Designing a minibinder for a Roseburia nucleotide binding domain

The target is a CobQ/CobB/MinD/ParA nucleotide binding domain-containing protein from Roseburia: MGSFAGREPAKRTVGVLGSERGVGVTQFCVALANFISLESGSNVQLLDVSGTGQLARVPVTADKRLFGVTYFADVDKKQIPALMSRDYDYMILDLGSDRSCNYAEFLRCTKKIVVGSFCLWKRQAYDDLMQFVKNEAGYTDWEFCALFGKKEDKKEFKKRYGVPLRAIPFLQDPYELGREDFLFLKEFTRGI

The starting design is a 63-residue minibinder: MSLIDRGLRIAREHGNELAIRQFERFRRILANNPEDPEFIRFESRRARDLVRQVFREARERER

The binder's second and third helices face a site where the target offers hydrophobic side chains, including Phe35, Leu38, Leu66, Phe67, Tyr175, Leu177 and Phe182, alongside charged ones such as Glu39, Glu176 and Arg179. All structures and binding effects here are computed, not measured. Each trial is compared with the parent sequence, the best design up to that point.

1. Does F39H+F42I+E57D make the binder bind better? No, predicted binding is far worse, and the model cannot place the binder reliably. In the parent, Phe39 lies against target Gly178, Arg179 and Phe182, and Phe42 against Phe35, Leu38, Leu177 and Phe182, while Glu57 only grazes target Thr61. Losing the phenylalanines is the likely cause, though no mutation is tested alone.

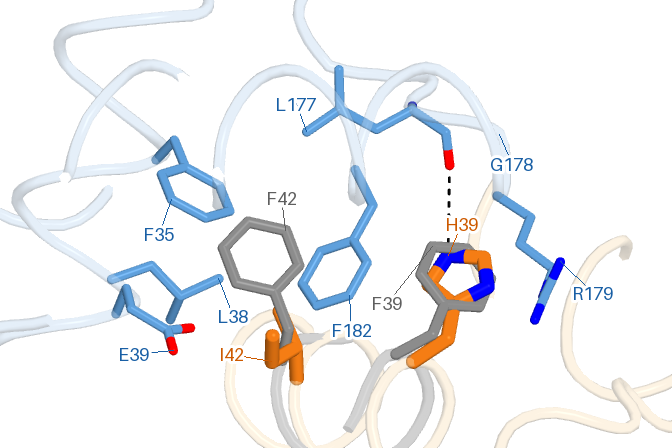
F42I and F39H near target Phe35, Leu38, Leu177 and Phe182, with old side chains gray, new ones orange and target residues blue. Each close-up shows one of several predicted models, with close polar atoms joined by dashes; the text follows the consensus of the predictions, so the two can differ.

2. What is the expected effect of D36R? It is expected to diminish binding. Asp36, in a binder loop, forms a salt bridge with target Arg179. Arginine still touches that residue but brings positive charges together, presumably turning attraction into repulsion.

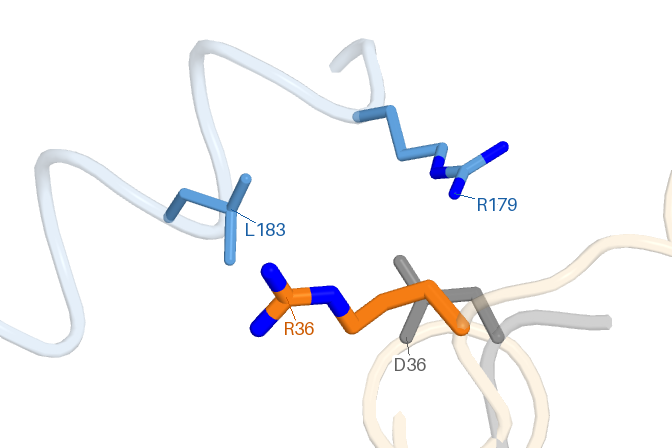
D36R beside target Arg179 and Leu183.

3. How does binding fare with Q53D? It is predicted to improve, and the mutation is carried forward. On the binder's third helix, the shorter, acidic Asp53 touches target Thr61 just as glutamine does, while binder Gln22 stops packing against target Tyr175. These contacts do not explain the gain.

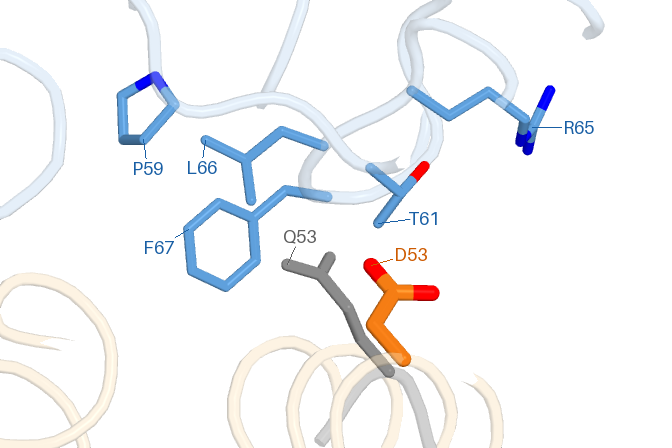
Q53D with target Thr61, Arg65, Leu66 and Phe67.

4. What does L18F do to the bound state? The modelled complex is stabilised, and this becomes the parent sequence. Leu18, on the second helix, touches target Pro59 and Leu66. Phenylalanine keeps both and reaches Phe67 and Tyr175, although binder Gln22 gives up its contact with Phe67. The larger ring probably fills this hydrophobic patch more completely.

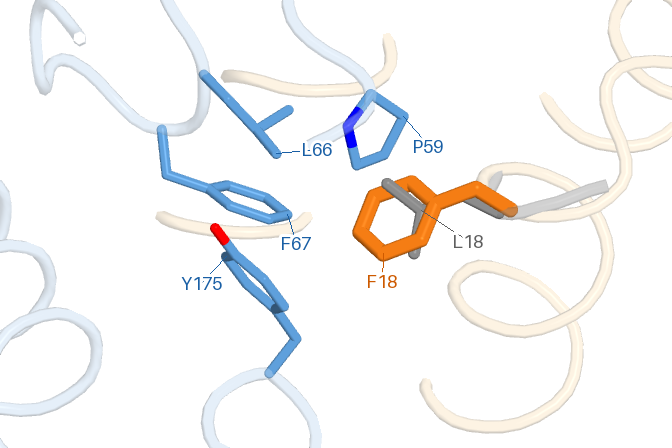
L18F among target Pro59, Leu66, Phe67 and Tyr175.

5. How does Q22N+F42H+L50V alter recognition of the target? Predicted recognition worsens greatly. Asn22 lacks glutamine's hydrogen bond to the backbone of target Tyr175, and binder Arg46 loses its bond there too. His42 gains a hydrogen bond to target Glu39 but loses Leu177, while Val50 retains leucine's contact with target Phe67. A polar ring may suit the hydrophobic surroundings of position 42 poorly, but the mutations cannot be judged separately.

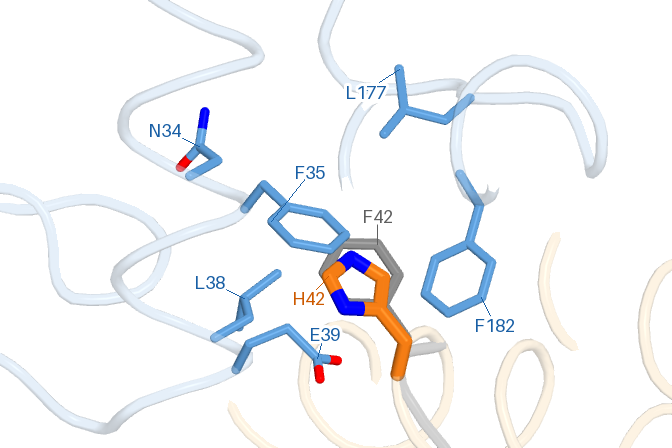
F42H with target Phe35, Leu38, Glu39, Leu177 and Phe182.

6. Does F39Y strengthen binding? No, predicted binding stays about the same, and the parent stands. Tyrosine preserves the ring's contacts with target Gly178, Arg179 and Phe182 and adds a hydrogen bond to the backbone of Leu177. That bond may merely repay the cost of taking a hydroxyl out of water.

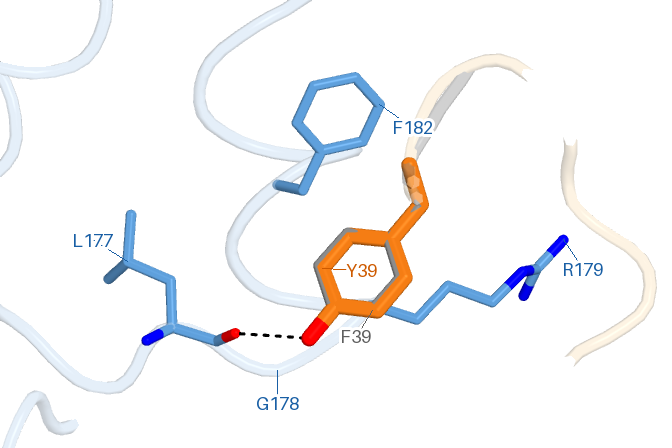
F39Y beside target Leu177, Gly178, Arg179 and Phe182.

7. What should we expect from F39Y+R46M+D49S? It is expected to enhance binding, and all three mutations join the parent sequence. Tyr39 again bonds to the backbone of target Leu177. Met46 keeps arginine's contacts with target Leu38 and Phe67 and rests against Tyr175 instead of bonding to its backbone. Ser49 still touches target Phe67, but the bond to that backbone passes from binder Asp49 to Asp53, which also reaches Leu66. Binder Arg25 shifts its backbone bond from target Leu177 to Tyr175, and Gln22 loses its own. Since F39Y alone is neutral, the gain probably needs one or both of the other mutations, perhaps because they remove charge beside a hydrophobic surface.

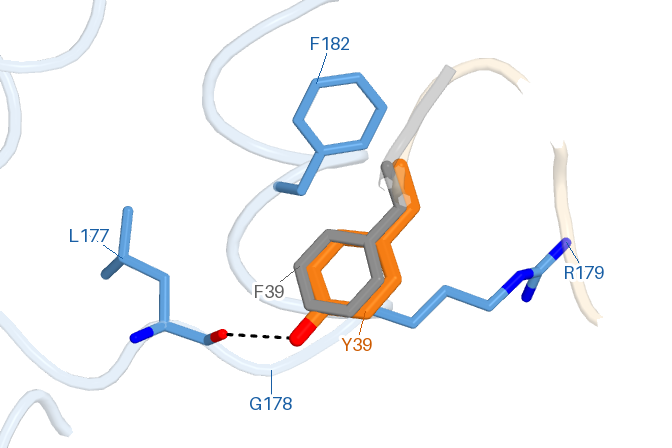
F39Y with target Leu177, Gly178, Arg179 and Phe182.

8. What is the binding outcome of E57F? Binding is predicted to be essentially unchanged, so Glu57 stays. Glutamate only brushes target Thr61 and Ala62, whereas phenylalanine lies against Pro59, Val60 and Thr61. Binder Gln22 regains its bond to target Tyr175, but Asp53 loses contact with Thr61 and Arg56 loses its hydrogen bond there. The gains and losses may cancel.

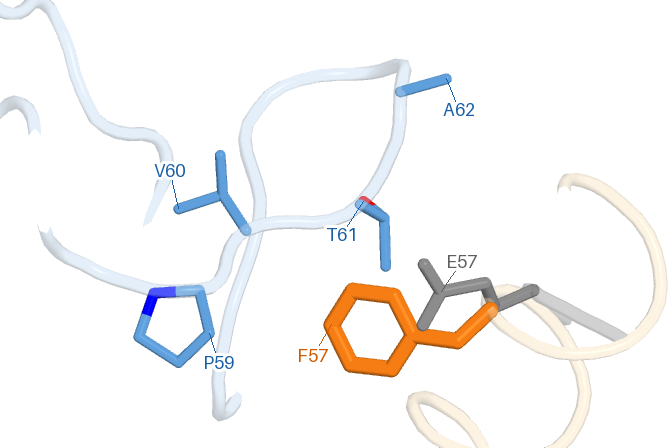
E57F near target Pro59, Val60, Thr61 and Ala62.

9. How does P37E+R56A+R63A affect the bound state? Its computed stability is about the same, and the parent is retained. Unlike proline, Glu37 reaches target Arg179, but it takes the salt bridge over from binder Asp36. Ala56 gives up arginine's hydrogen bond to target Thr61 and salt bridge with Asp63, while escaping the like charge of Arg65. Both look like even trades. Binder position 63 makes no lasting contact either way.

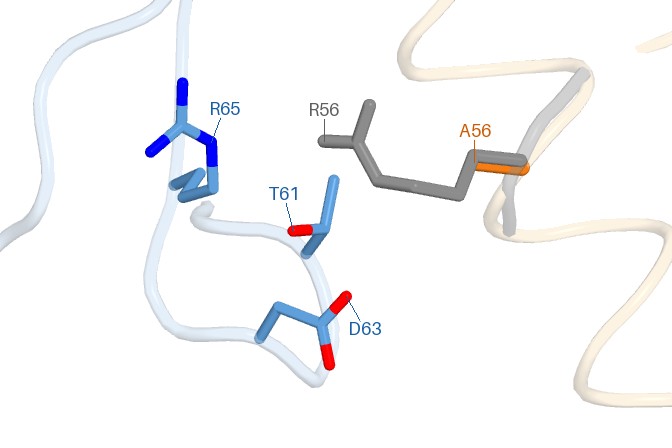
R56A with target Thr61, Asp63 and Arg65.

10. Does R25W+R56A+E57F change how the binder recognises the target? Predicted recognition hardly changes, and none of these is kept. Trp25 lies along target Glu176, Leu177 and Gly178 but lacks arginine's bond to the Tyr175 backbone, which binder Gln22 now supplies. Ala56 again sheds arginine's polar contacts, and Phe57 covers target Pro59, Val60, Thr61 and Leu66. The added packing seems only to offset what is lost.

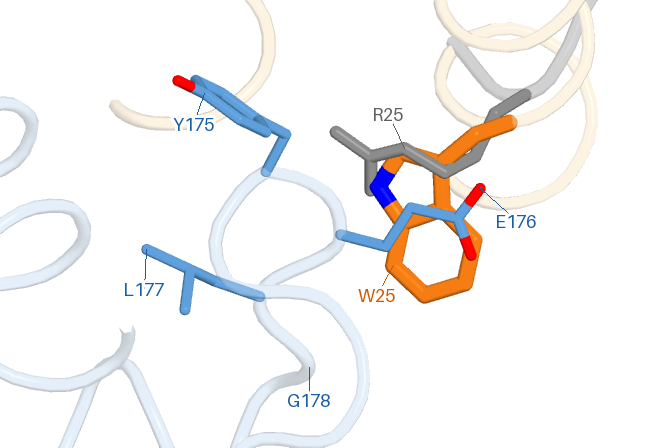
R25W along target Tyr175, Glu176, Leu177 and Gly178.

11. Does R25D+Y39W+D53W give tighter binding? No, predicted binding is far worse, with no dependable bound arrangement. In the parent, these positions bond to the target backbone at Tyr175, Leu177 and Phe67, respectively. Asp25 might be repelled by target Glu176, and either tryptophan might be too bulky, but we cannot tell which matters.

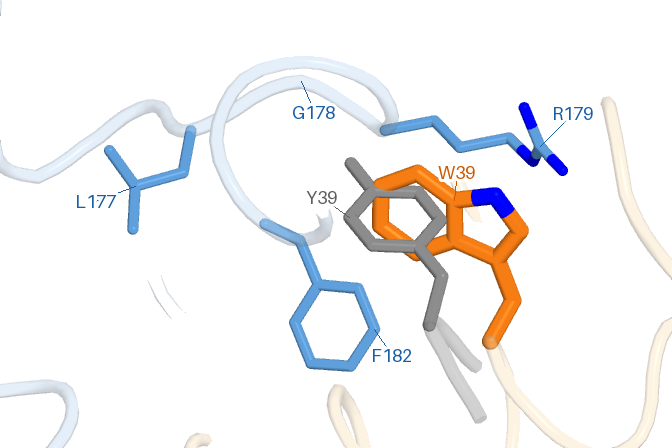
Y39W, with the variant laid onto the earlier design's pose, beside target Leu177, Gly178, Arg179 and Phe182.

12. What effect should E43Q have? It is expected to have little effect, and is not adopted. Binder Glu43 scarcely reaches target Leu177, whereas glutamine's amide can donate a hydrogen bond to that backbone. Asp53 meanwhile loses contact with target Thr61. As in trial 6, a new bond need not bring a gain.

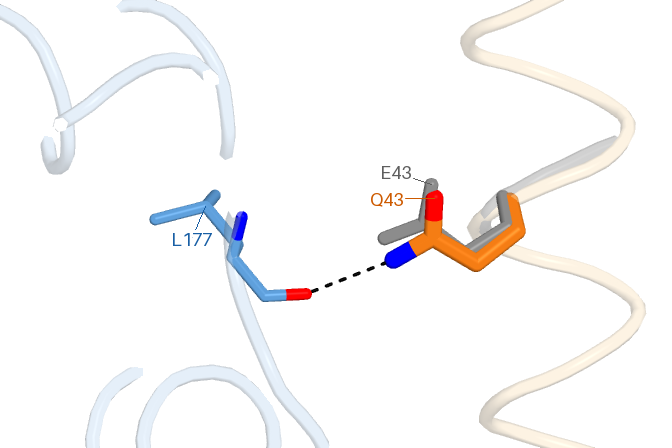
E43Q beside target Leu177.

13. How does binding respond to F55Y? It is unchanged in the prediction, and the parent stays. Neither ring at this third-helix position makes lasting contact with the target, so the added hydroxyl appears to have nothing there to engage.

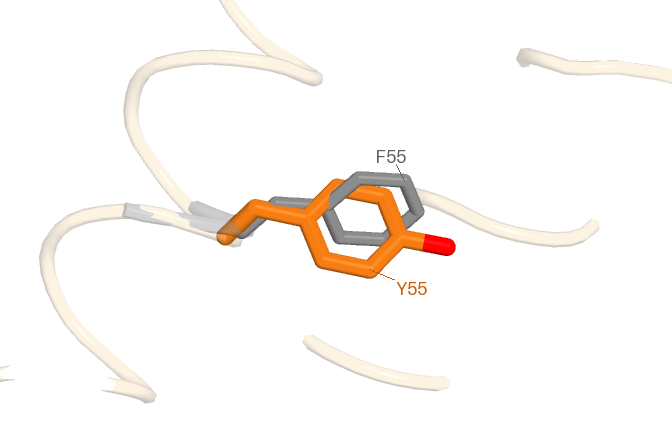
F55Y, with no target residue close enough to be drawn.

14. What is the impact of F18I on the bound state? The modelled complex is destabilised, so Phe18 remains. Isoleucine touches target Pro59 and Tyr175 but loses Leu66 and Phe67, and binder Arg25 and Tyr39 lose their bonds to the target backbone. Together with trial 4, this suggests that a broad ring spans the patch better than a branched aliphatic side chain.

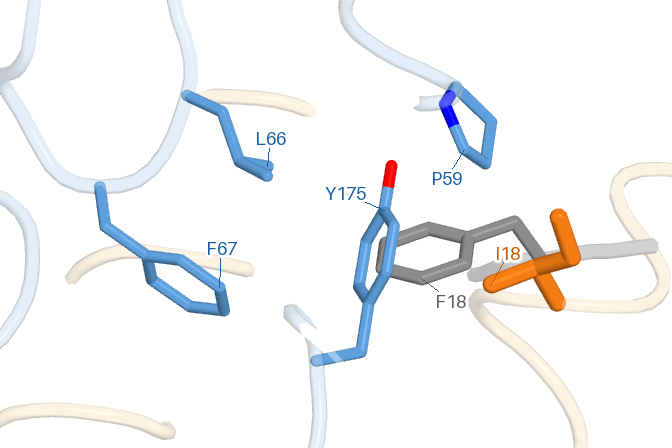
F18I among target Pro59, Leu66, Phe67 and Tyr175.

15. How does R45V alter recognition? Predicted recognition is about the same, and Arg45 is retained. Valine exchanges the salt bridge with target Glu39 for contact with Leu38. Binder Arg41 picks up that bridge, while Arg21 and Gln22 engage target Glu176, which probably cushions the loss.

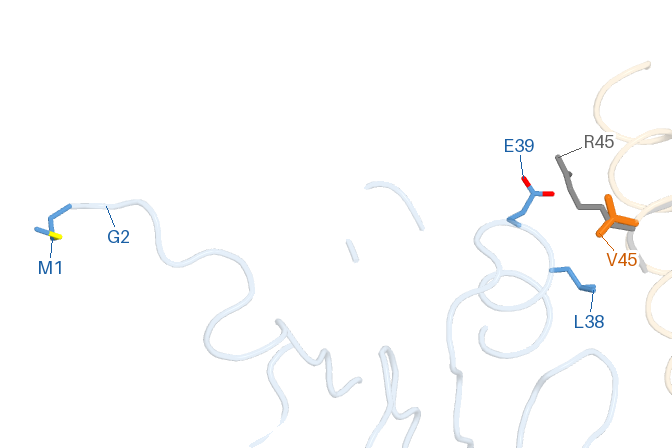
R45V near target Leu38 and Glu39.

The best design comes from trial 7. It carries L18F+F39Y+R46M+D49S+Q53D and is predicted to bind far better than the start, with a confidently modelled interface: MSLIDRGLRIAREHGNEFAIRQFERFRRILANNPEDPEYIRFESRMARSLVRDVFREARERER

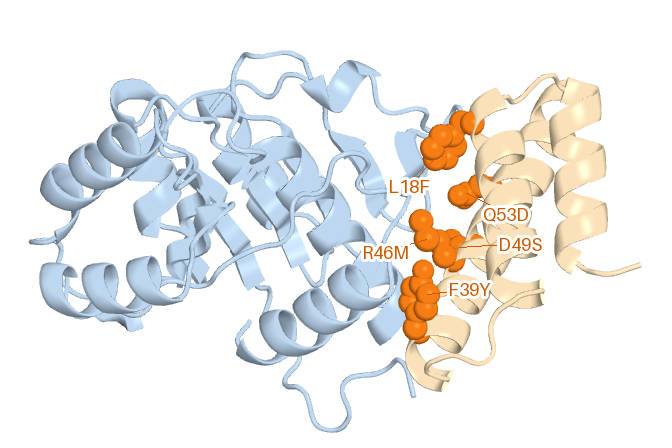
The final complex, with the target pale blue, the binder pale orange and side chains that differ from the start as orange spheres.

What does this target want from a binder? The predictions favor an aromatic, hydrophobic centre: Phe18 across target Pro59, Leu66, Phe67 and Tyr175, phenylalanine or tyrosine at binder position 39 against target Arg179 and Phe182, and Phe42 among target Phe35, Leu38, Leu177 and Phe182. The case for Phe42 rests on its contacts and on combined mutations. Around target Phe67, they favor binder Met46 and Ser49, tested only as part of a group, and Asp53, with Leu50 also in contact. Target Arg179 is best met by an acidic side chain, from binder position 36 or perhaps 37.

The predictions argue against positive charge at binder position 36, smaller aliphatic residues at 18 and, less certainly, losing the phenylalanine at 42 or putting tryptophan at 39 and 53 alongside an acid at 25. The changes tried at 43, 45 and 55 to 57 are tolerated, but bring no predicted gain even where they add contacts.